User: The target is the NIF system FeS cluster assembly NifU C-terminal domain-containing protein from Desulfurococcaceae.

Target sequence: MDKKPVEHVRRVAEKAIEIYNRYRSPEAIAELVDFKENGEEAVVAVRFSGSFCSTCGVRDWVEDYAYTLEELGYHAELVKYIEPEHGDNYRIGVFKIRIKGQENHSGDNQDARPT

Starting antibody Fv: VH: EVQLLESGGGLVQPGGSLRLSCAASGFTDDDYEMSWVRQAPGKGLEWVSAIIIFSKLTYYADSVKGRFTISRDNSKNTLYLQMNSLRAEDTAVYYCVKAEINPSKSGGAYLQSWGRGTTVTVSS VL: QSVLTQPPSVSEAPGQRVTIACSGSSSNIGSRPISWYQQLPGKAPTLLIYYQDKRESGVSDRFSGSKSGTSASLAISGLQSEDEADYYCAARGRRPGYTVFGGGTKVTVL

Co-folded model of the target and the binder:
Amino acid sequence: MDKKPVEHVRRVAEKAIEIYNRYRSPEAIAELVDFKENGEEAVVAVRFSGSFCSTCGVRDWVEDYAYTLEELGYHAELVKYIEPEHGDNYRIGVFKIRIKGQENHSGDNQDARPT
Amino acid sequence: EVQLLESGGGLVQPGGSLRLSCAASGFTDDDYEMSWVRQAPGKGLEWVSAIIIFSKLTYYADSVKGRFTISRDNSKNTLYLQMNSLRAEDTAVYYCVKAEINPSKSGGAYLQSWGRGTTVTVSS
Amino acid sequence: QSVLTQPPSVSEAPGQRVTIACSGSSSNIGSRPISWYQQLPGKAPTLLIYYQDKRESGVSDRFSGSKSGTSASLAISGLQSEDEADYYCAARGRRPGYTVFGGGTKVTVL
Repeated sequence: MDKKPVEHVRRVAEKAIEIYNRYRSPEAIAELVDFKENGEEAVVAVRFSGSFCSTCGVRDWVEDYAYTLEELGYHAELVKYIEPEHGDNYRIGVFKIRIKGQENHSGDNQDARPT
Repeated sequence: EVQLLESGGGLVQPGGSLRLSCAASGFTDDDYEMSWVRQAPGKGLEWVSAIIIFSKLTYYADSVKGRFTISRDNSKNTLYLQMNSLRAEDTAVYYCVKAEINPSKSGGAYLQSWGRGTTVTVSS
Repeated sequence: QSVLTQPPSVSEAPGQRVTIACSGSSSNIGSRPISWYQQLPGKAPTLLIYYQDKRESGVSDRFSGSKSGTSASLAISGLQSEDEADYYCAARGRRPGYTVFGGGTKVTVL
């Protein structure tokens, strides 16, 4: 599927879902709920369902998706954590993915990026 | 079963170039990392370069940055290391390595599968 | 030289236990997963231990790993002649793709 550069970051977010589910299912199953981007960053909403909701450290299970994105080479952070109002067995994480500045540097120098 | 087979090593003069290849088989996904790790004669292991296959992002050790280029041909499932401006200290056995990507603050990729290595000798 | 420090060699009699230390810092061992690799004479390295204490498939339970603070350790119990090899600890760097190796430890079976 040959798509525009914008759709590459969406495909990265979807690949991170596949990796997450390989390692975390059946206790937690992630699915992409929403994706938006502006060329500099993407905002991704992910639903996490499963028995993990009845354990300690539930937020850490959700945050592991951000670490999956970082292992794919994209800086990502959990910016919003949403719990259901009625105790349902899910959580929603909203993640911000930095697109710009990822491909051209392996060091800490932020000033050397091309666009 | 994962199999990694390196080739392209040889004897080359300082300032010369070589391209190493790593033919990979036994896996079909693209959610992994591939690396080159080298070992100079009688010395320890040194990480050289990595590529994250799905995102196509590349990383280099400072000692090789600007001289070496890692790349992959997805159609042939082959990893390459283009080595330019070779120096005597680049003399080593070069290993192709595969690591799976996983989700964890305390986890991450580790060097799961190693090839047999290919030898590069840079000498006058 | 190496960011991760290992003793150059350790020796012990057959049947005994040997321990290999890997010393680092808060930025590697203290915050990143540790793996251990075995390199038999003339062979390529192979994975023994990942995530500090998990054995790779097919690795004998005589091998065990641990981590505490900024130090990691590999132990070999019931030492056998086939354990004579070089052993390397490694840590994942803070950036993806980047791996730091220890200097290696030669194990000799007396």

All structures and effects discussed here are a model's predictions, plausible but untested by experiment.

With each chain numbered sequentially, H: and L: marking the antibody's heavy and light chains and target residues unprefixed, what do H:I52Y and H:F54I do?

Reply: Predicted binding is weaker, so the start remains the parent sequence. Originally H:I52 rests against L72, and H:F54 against R11, V12 and K15. The variant cannot be placed reliably, and neither change can be blamed alone.

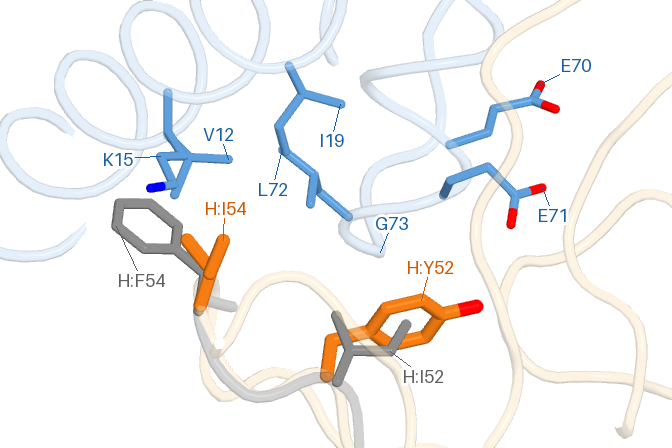
H:I52Y and H:F54I near V12, K15 and L72, with old side chains gray, new ones orange and target residues blue. Throughout, dashed lines are the polar contacts of just the one model drawn; the text follows the consensus of the predictions, so the two can differ.

User: What about H:D31W, H:F54E, H:N102L and H:P103F?

Reply: Predicted affinity falls sharply. In the parent sequence, H:D31 forms a salt bridge with R22, while H:N102 and H:P103 lie against Y23. The new contacts are uncertain, but tryptophan cannot keep that bridge, and glutamate may suit the nonpolar V12 poorly.

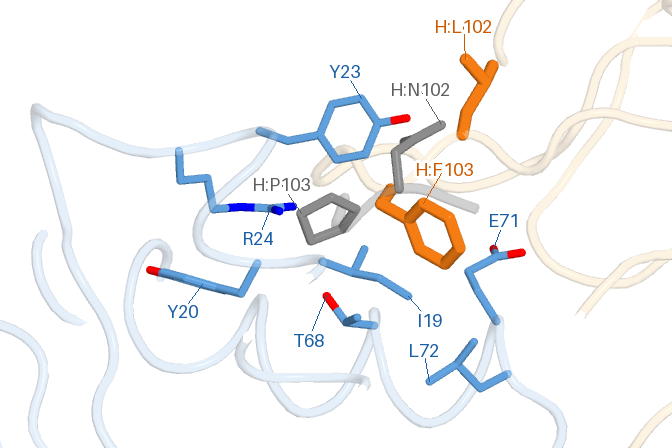
H:N102L and H:P103F near Y20, Y23 and T68.

User: And H:D31E alone?

Reply: Predicted binding is weaker. The aspartate touches K15 and I19 as well as pairing with R22. Glutamate keeps the charge and reaches one carbon farther, but without a dependable pose the loss is unexplained.

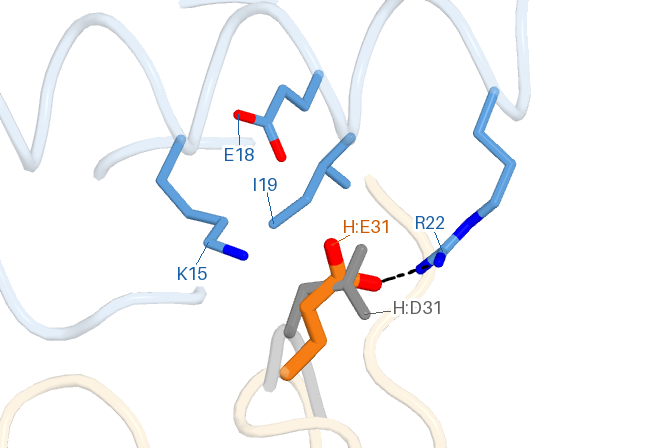
H:D31E beside K15, E18, I19 and R22.

User: Suppose H:D31E comes with H:A109N?

Reply: Predicted affinity again falls below that of the parent sequence. H:A109 hydrogen-bonds to E71 through its backbone, which asparagine could also do in principle. The variant's placement is too uncertain to tell whether it does.

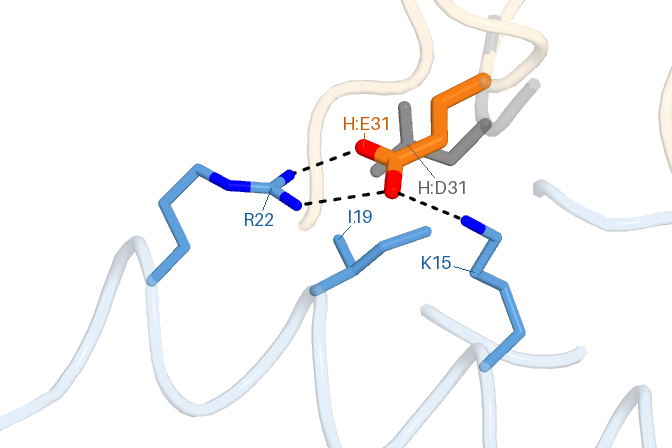
H:D31E with K15, I19 and R22.

User: How do H:S55W and H:P103L fare?

Reply: Predicted binding is much weaker. H:S55 hydrogen-bonds to the L72 backbone, and H:P103 nestles among Y23, D64 and T68. No reliable arrangement emerges; losing the serine hydroxyl or proline's restraint on the loop might contribute.

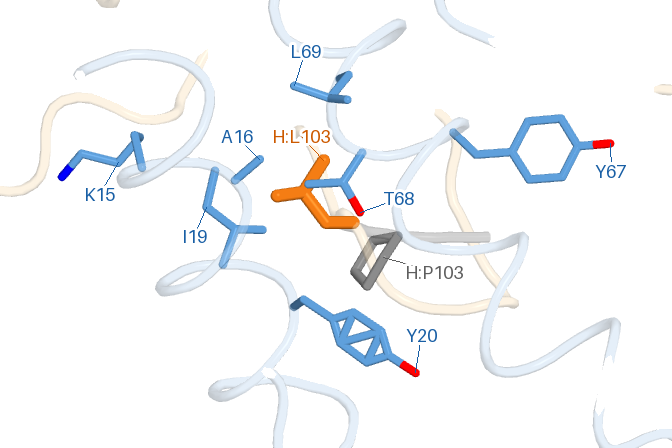
H:P103L overlaid on the parent pose, near I19, Y20 and T68.

User: What happens with H:N102G and H:K105P?

Reply: Predicted affinity falls. Glycine only grazes Y23, where asparagine packs, while proline keeps lysine's contact with Y67 and adds D64. The antibody shifts, losing backbone hydrogen bonds from H:P103 to R24 and H:A109 to E71. Both changes alter backbone flexibility, so they may reshape CDR-H3.

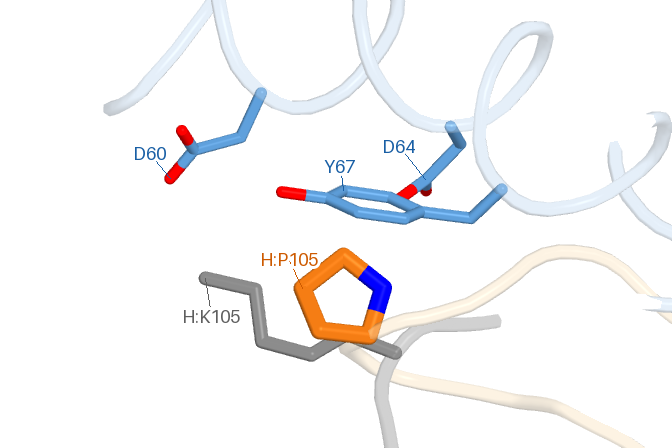
H:K105P beside D60, D64 and Y67.

User: And H:I101M with H:P103W?

Reply: This pair weakens predicted binding. H:I101 normally sits against I19 and E71. A longer side chain there and a bulky ring replacing proline could crowd the loop, though the model settles on no trustworthy pose.

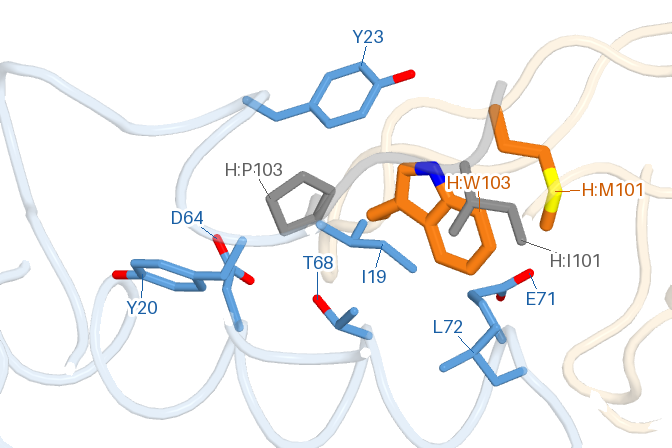
H:I101M and H:P103W near I19, Y23 and E71.

User: What does H:I52F do?

Reply: Predicted binding is stronger, and this becomes the parent sequence. Isoleucine touches only L72, whereas phenylalanine spans E71, L72 and G73, suggesting that a broad ring covers this stretch better. As the antibody shifts, H:Y59 gains hydrogen bonds to Q102 and the G73 backbone, although the H:E100 bond to Y23 and the L:R92 salt bridge to E71 disappear.

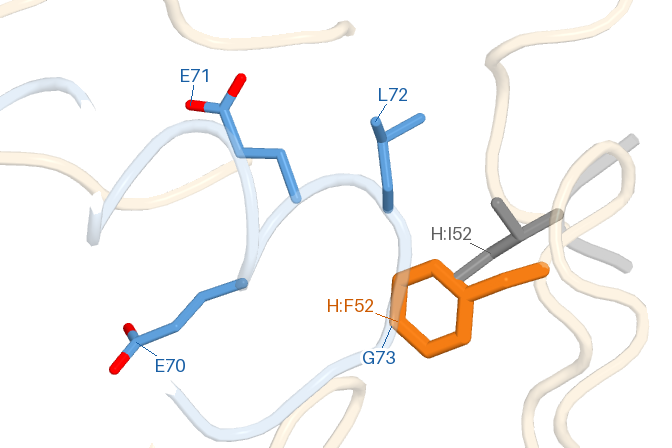
H:I52F beside E71, L72 and G73.

User: How about H:E33S and L:Q52R?

Reply: Predicted affinity rises, and both are carried forward. Neither position contacts the target steadily before or after, so the effect appears indirect. In the adjusted pose, L:R92 regains E71, H:I101 reaches L72 and L:P96 meets Y74. A more positive antibody may suit the acidic surface around E71.

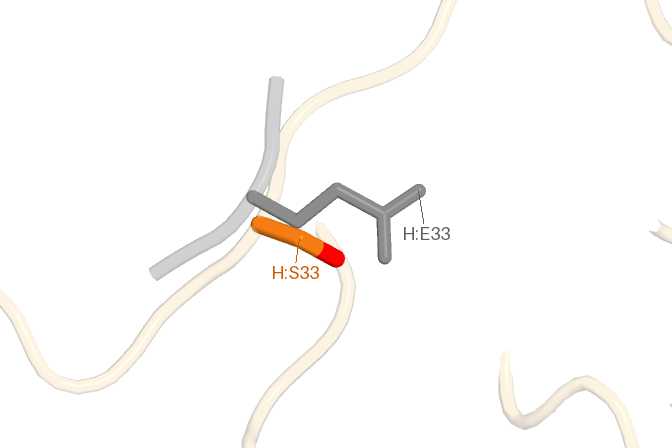
H:E33S, with no target residue close enough to show.

User: What follows from H:F52L?

Reply: Predicted affinity falls steeply. The ring lying across E71, L72 and G73 is gone, and no convincing pose remains. Since isoleucine also does worse than phenylalanine, shape probably matters beyond hydrophobicity.

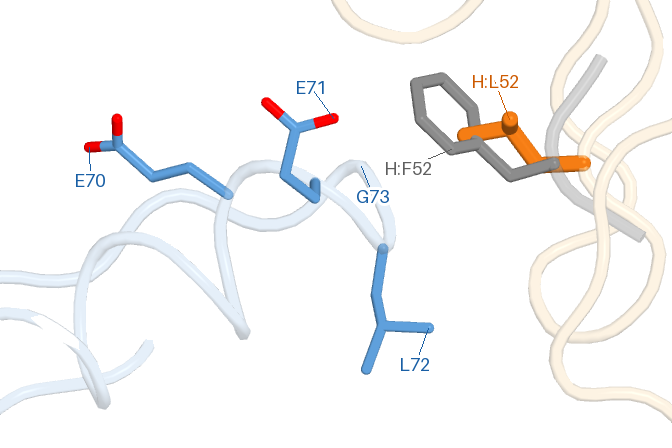
H:F52L near E71, L72 and G73.

User: And H:S55L, H:T58I, H:P103D and H:G107S together?

Reply: Predicted binding is far weaker. In the parent sequence, H:S55 and H:T58 hydrogen-bond to the target's backbone, H:P103 sits among I19, Y20, Y23 and T68, and H:G107 brushes E71. The new geometry is unresolved, but removing hydroxyls or putting charge into a largely nonpolar patch could be costly.

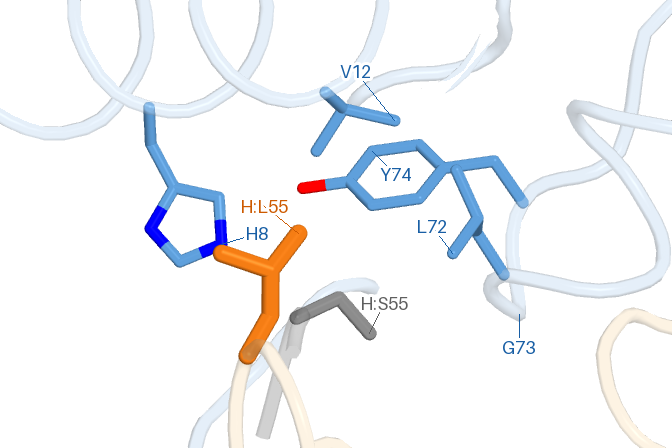
H:S55L near the target's H8, L72 and Y74.

User: What about H:F54V with L:S31A?

Reply: Predicted affinity falls. Valine keeps K15 and meets L72 but loses the ring's contacts with R11 and V12, while L:S31A gives up a faint touch on Y67. Valine's shorter reach is a plausible cause.

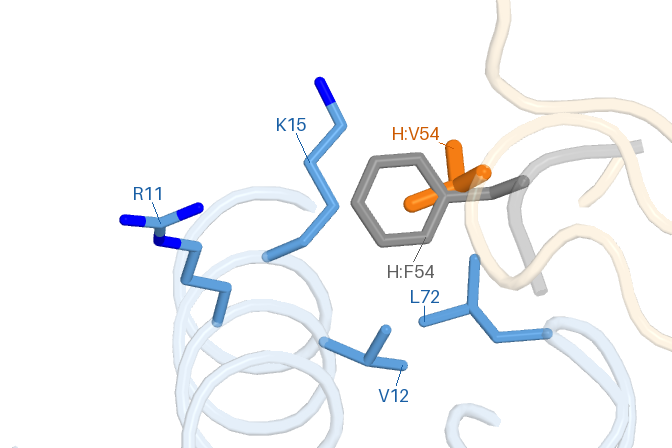
H:F54V among R11, V12, K15 and L72.

User: And H:F54G by itself?

Reply: Predicted binding is much weaker. Glycine replaces none of the packing against R11, V12 and K15. The shifted antibody also loses the H:D30 salt bridge to K15 and the H:L57 contact with G73, so the ring seems to anchor its neighbors too.

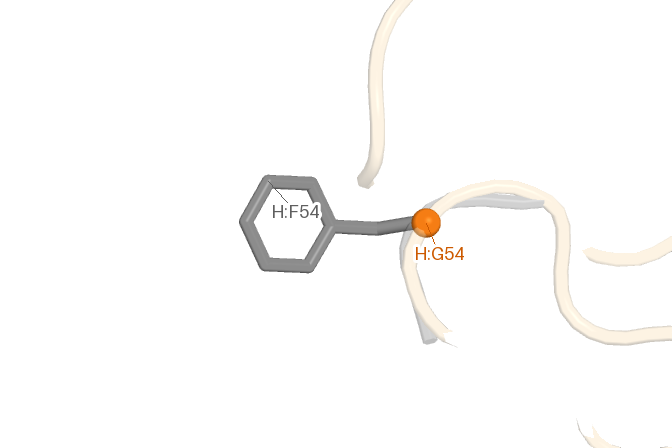
H:F54G, with the parent antibody overlaid on the new pose and no target residue near enough to draw.

User: What comes of H:T58I, H:N102G, L:R32G and L:P96I?

Reply: There is a large fall in predicted affinity. The H:T58 hydrogen bond to the target's G107 backbone and the L:R32 salt bridge to E70 vanish, and H:G102 merely skims Y23. L:I96 keeps G73 but trades Y74 and H75 for E70. New packing elsewhere apparently cannot offset these combined losses.

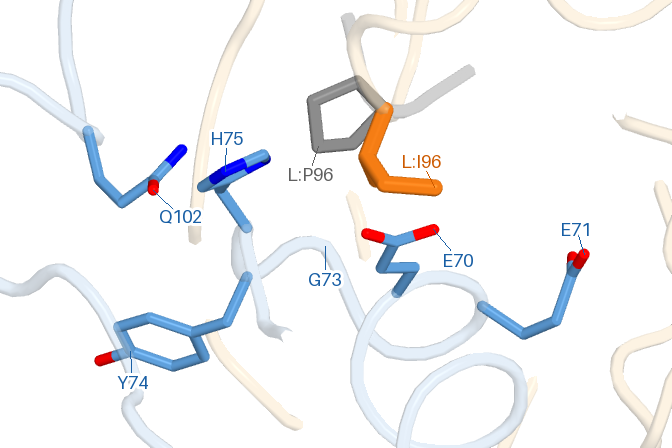
L:P96I near E70, G73, Y74 and H75.

User: How do H:D31F, H:S55N, H:L57H and L:R32L fare?

Reply: They leave predicted binding far weaker. Nonpolar replacements cannot preserve the salt bridges from H:D31 to K15 and R22, or from L:R32 to E70. The H:S55 bond to L72 and H:L57 packing around Y74 may also suffer, but the variant has no dependable placement.

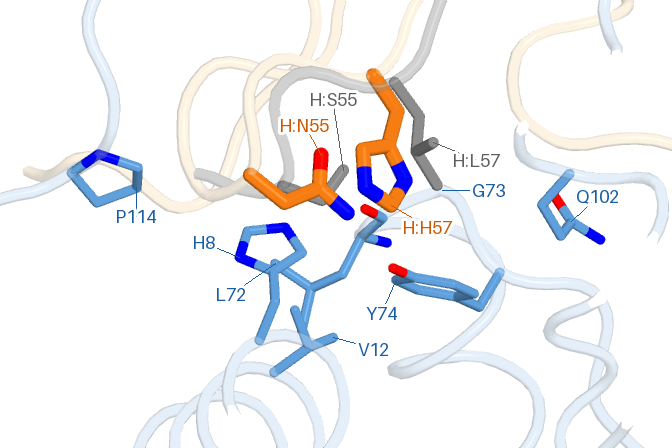
H:S55N and H:L57H overlaid on the parent pose, near L72, G73 and Y74.

User: What about H:D31E, H:Y32S, H:A99G and L:Y98R?

Reply: Predicted affinity rises, making this the parent sequence. H:E31 keeps the bridges to K15 and R22, despite approaching the like-charged E18; the other changed positions make no steady contact before or after. The pose moves, bringing L:P33 against Y67 and giving L:Y51 a hydrogen bond to D64, while H:D30 loses its bridge to K15. Because H:D31E alone is unfavorable in the starting sequence, the gain may depend on its companions or the altered background.

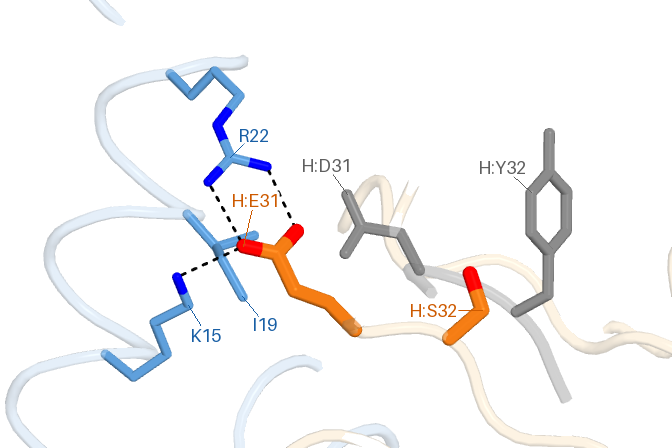
H:D31E and H:Y32S with K15, I19 and R22.

User: And H:F54I with L:G30R?

Reply: Predicted binding is much weaker. Isoleucine retains K15 and L72 but loses the ring's contacts with E7 and V12. Neither L:G30 nor L:R30 engages the target steadily, so the missing ring is the likelier cause, though this trial does not isolate it.

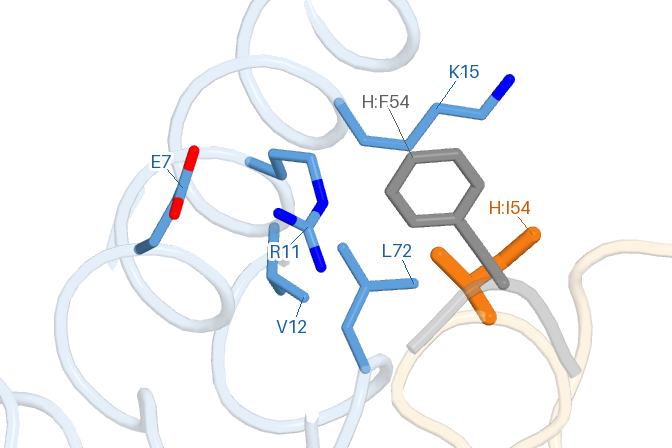
H:F54I among E7, V12, K15 and L72.

User: Which design is best overall?

Reply: The one carrying H:D31E, H:Y32S, H:E33S, H:I52F, H:A99G, L:Q52R and L:Y98R. Its predicted binding is far stronger than the start's, with moderate confidence in the modelled interface.

Final sequence: VH: EVQLLESGGGLVQPGGSLRLSCAASGFTDDESSMSWVRQAPGKGLEWVSAIFIFSKLTYYADSVKGRFTISRDNSKNTLYLQMNSLRAEDTAVYYCVKGEINPSKSGGAYLQSWGRGTTVTVSS VL: QSVLTQPPSVSEAPGQRVTIACSGSSSNIGSRPISWYQQLPGKAPTLLIYYRDKRESGVSDRFSGSKSGTSASLAISGLQSEDEADYYCAARGRRPGRTVFGGGTKVTVL

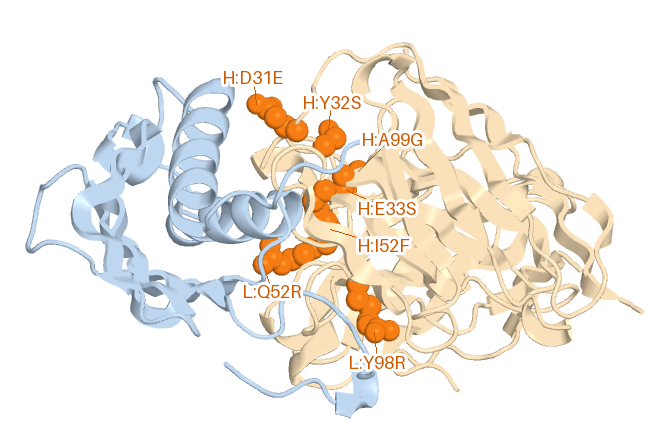
The final complex, with the target pale blue, the antibody pale orange and side chains differing from the start as orange spheres.

User: What does this target want from a binder?

Reply: The predictions most clearly favor aromatic rings in CDR-H2: H:F52 across E71, L72 and G73, and H:F54 against E7, V12, K15 and L72. With less direct support, they favor a small hydrogen-bonding residue at H:S55, nonpolar packing from H:L57 and H:I101, and keeping H:N102 and the compact H:P103 against Y23.

Around that core, the preferred design matches charges. H:E31 faces K15 and R22, while H:K56, L:R32, L:R52 and L:R92 pair with E7, E70, D60 and E71, respectively. H:Y59 and L:Y51 add hydrogen bonds to the G73 backbone and D64.

The predictions disfavor replacing either phenylalanine with a smaller side chain, along with combinations that strip the salt bridges at heavy position 31 or L:R32, or put bulk or charge in place of H:P103.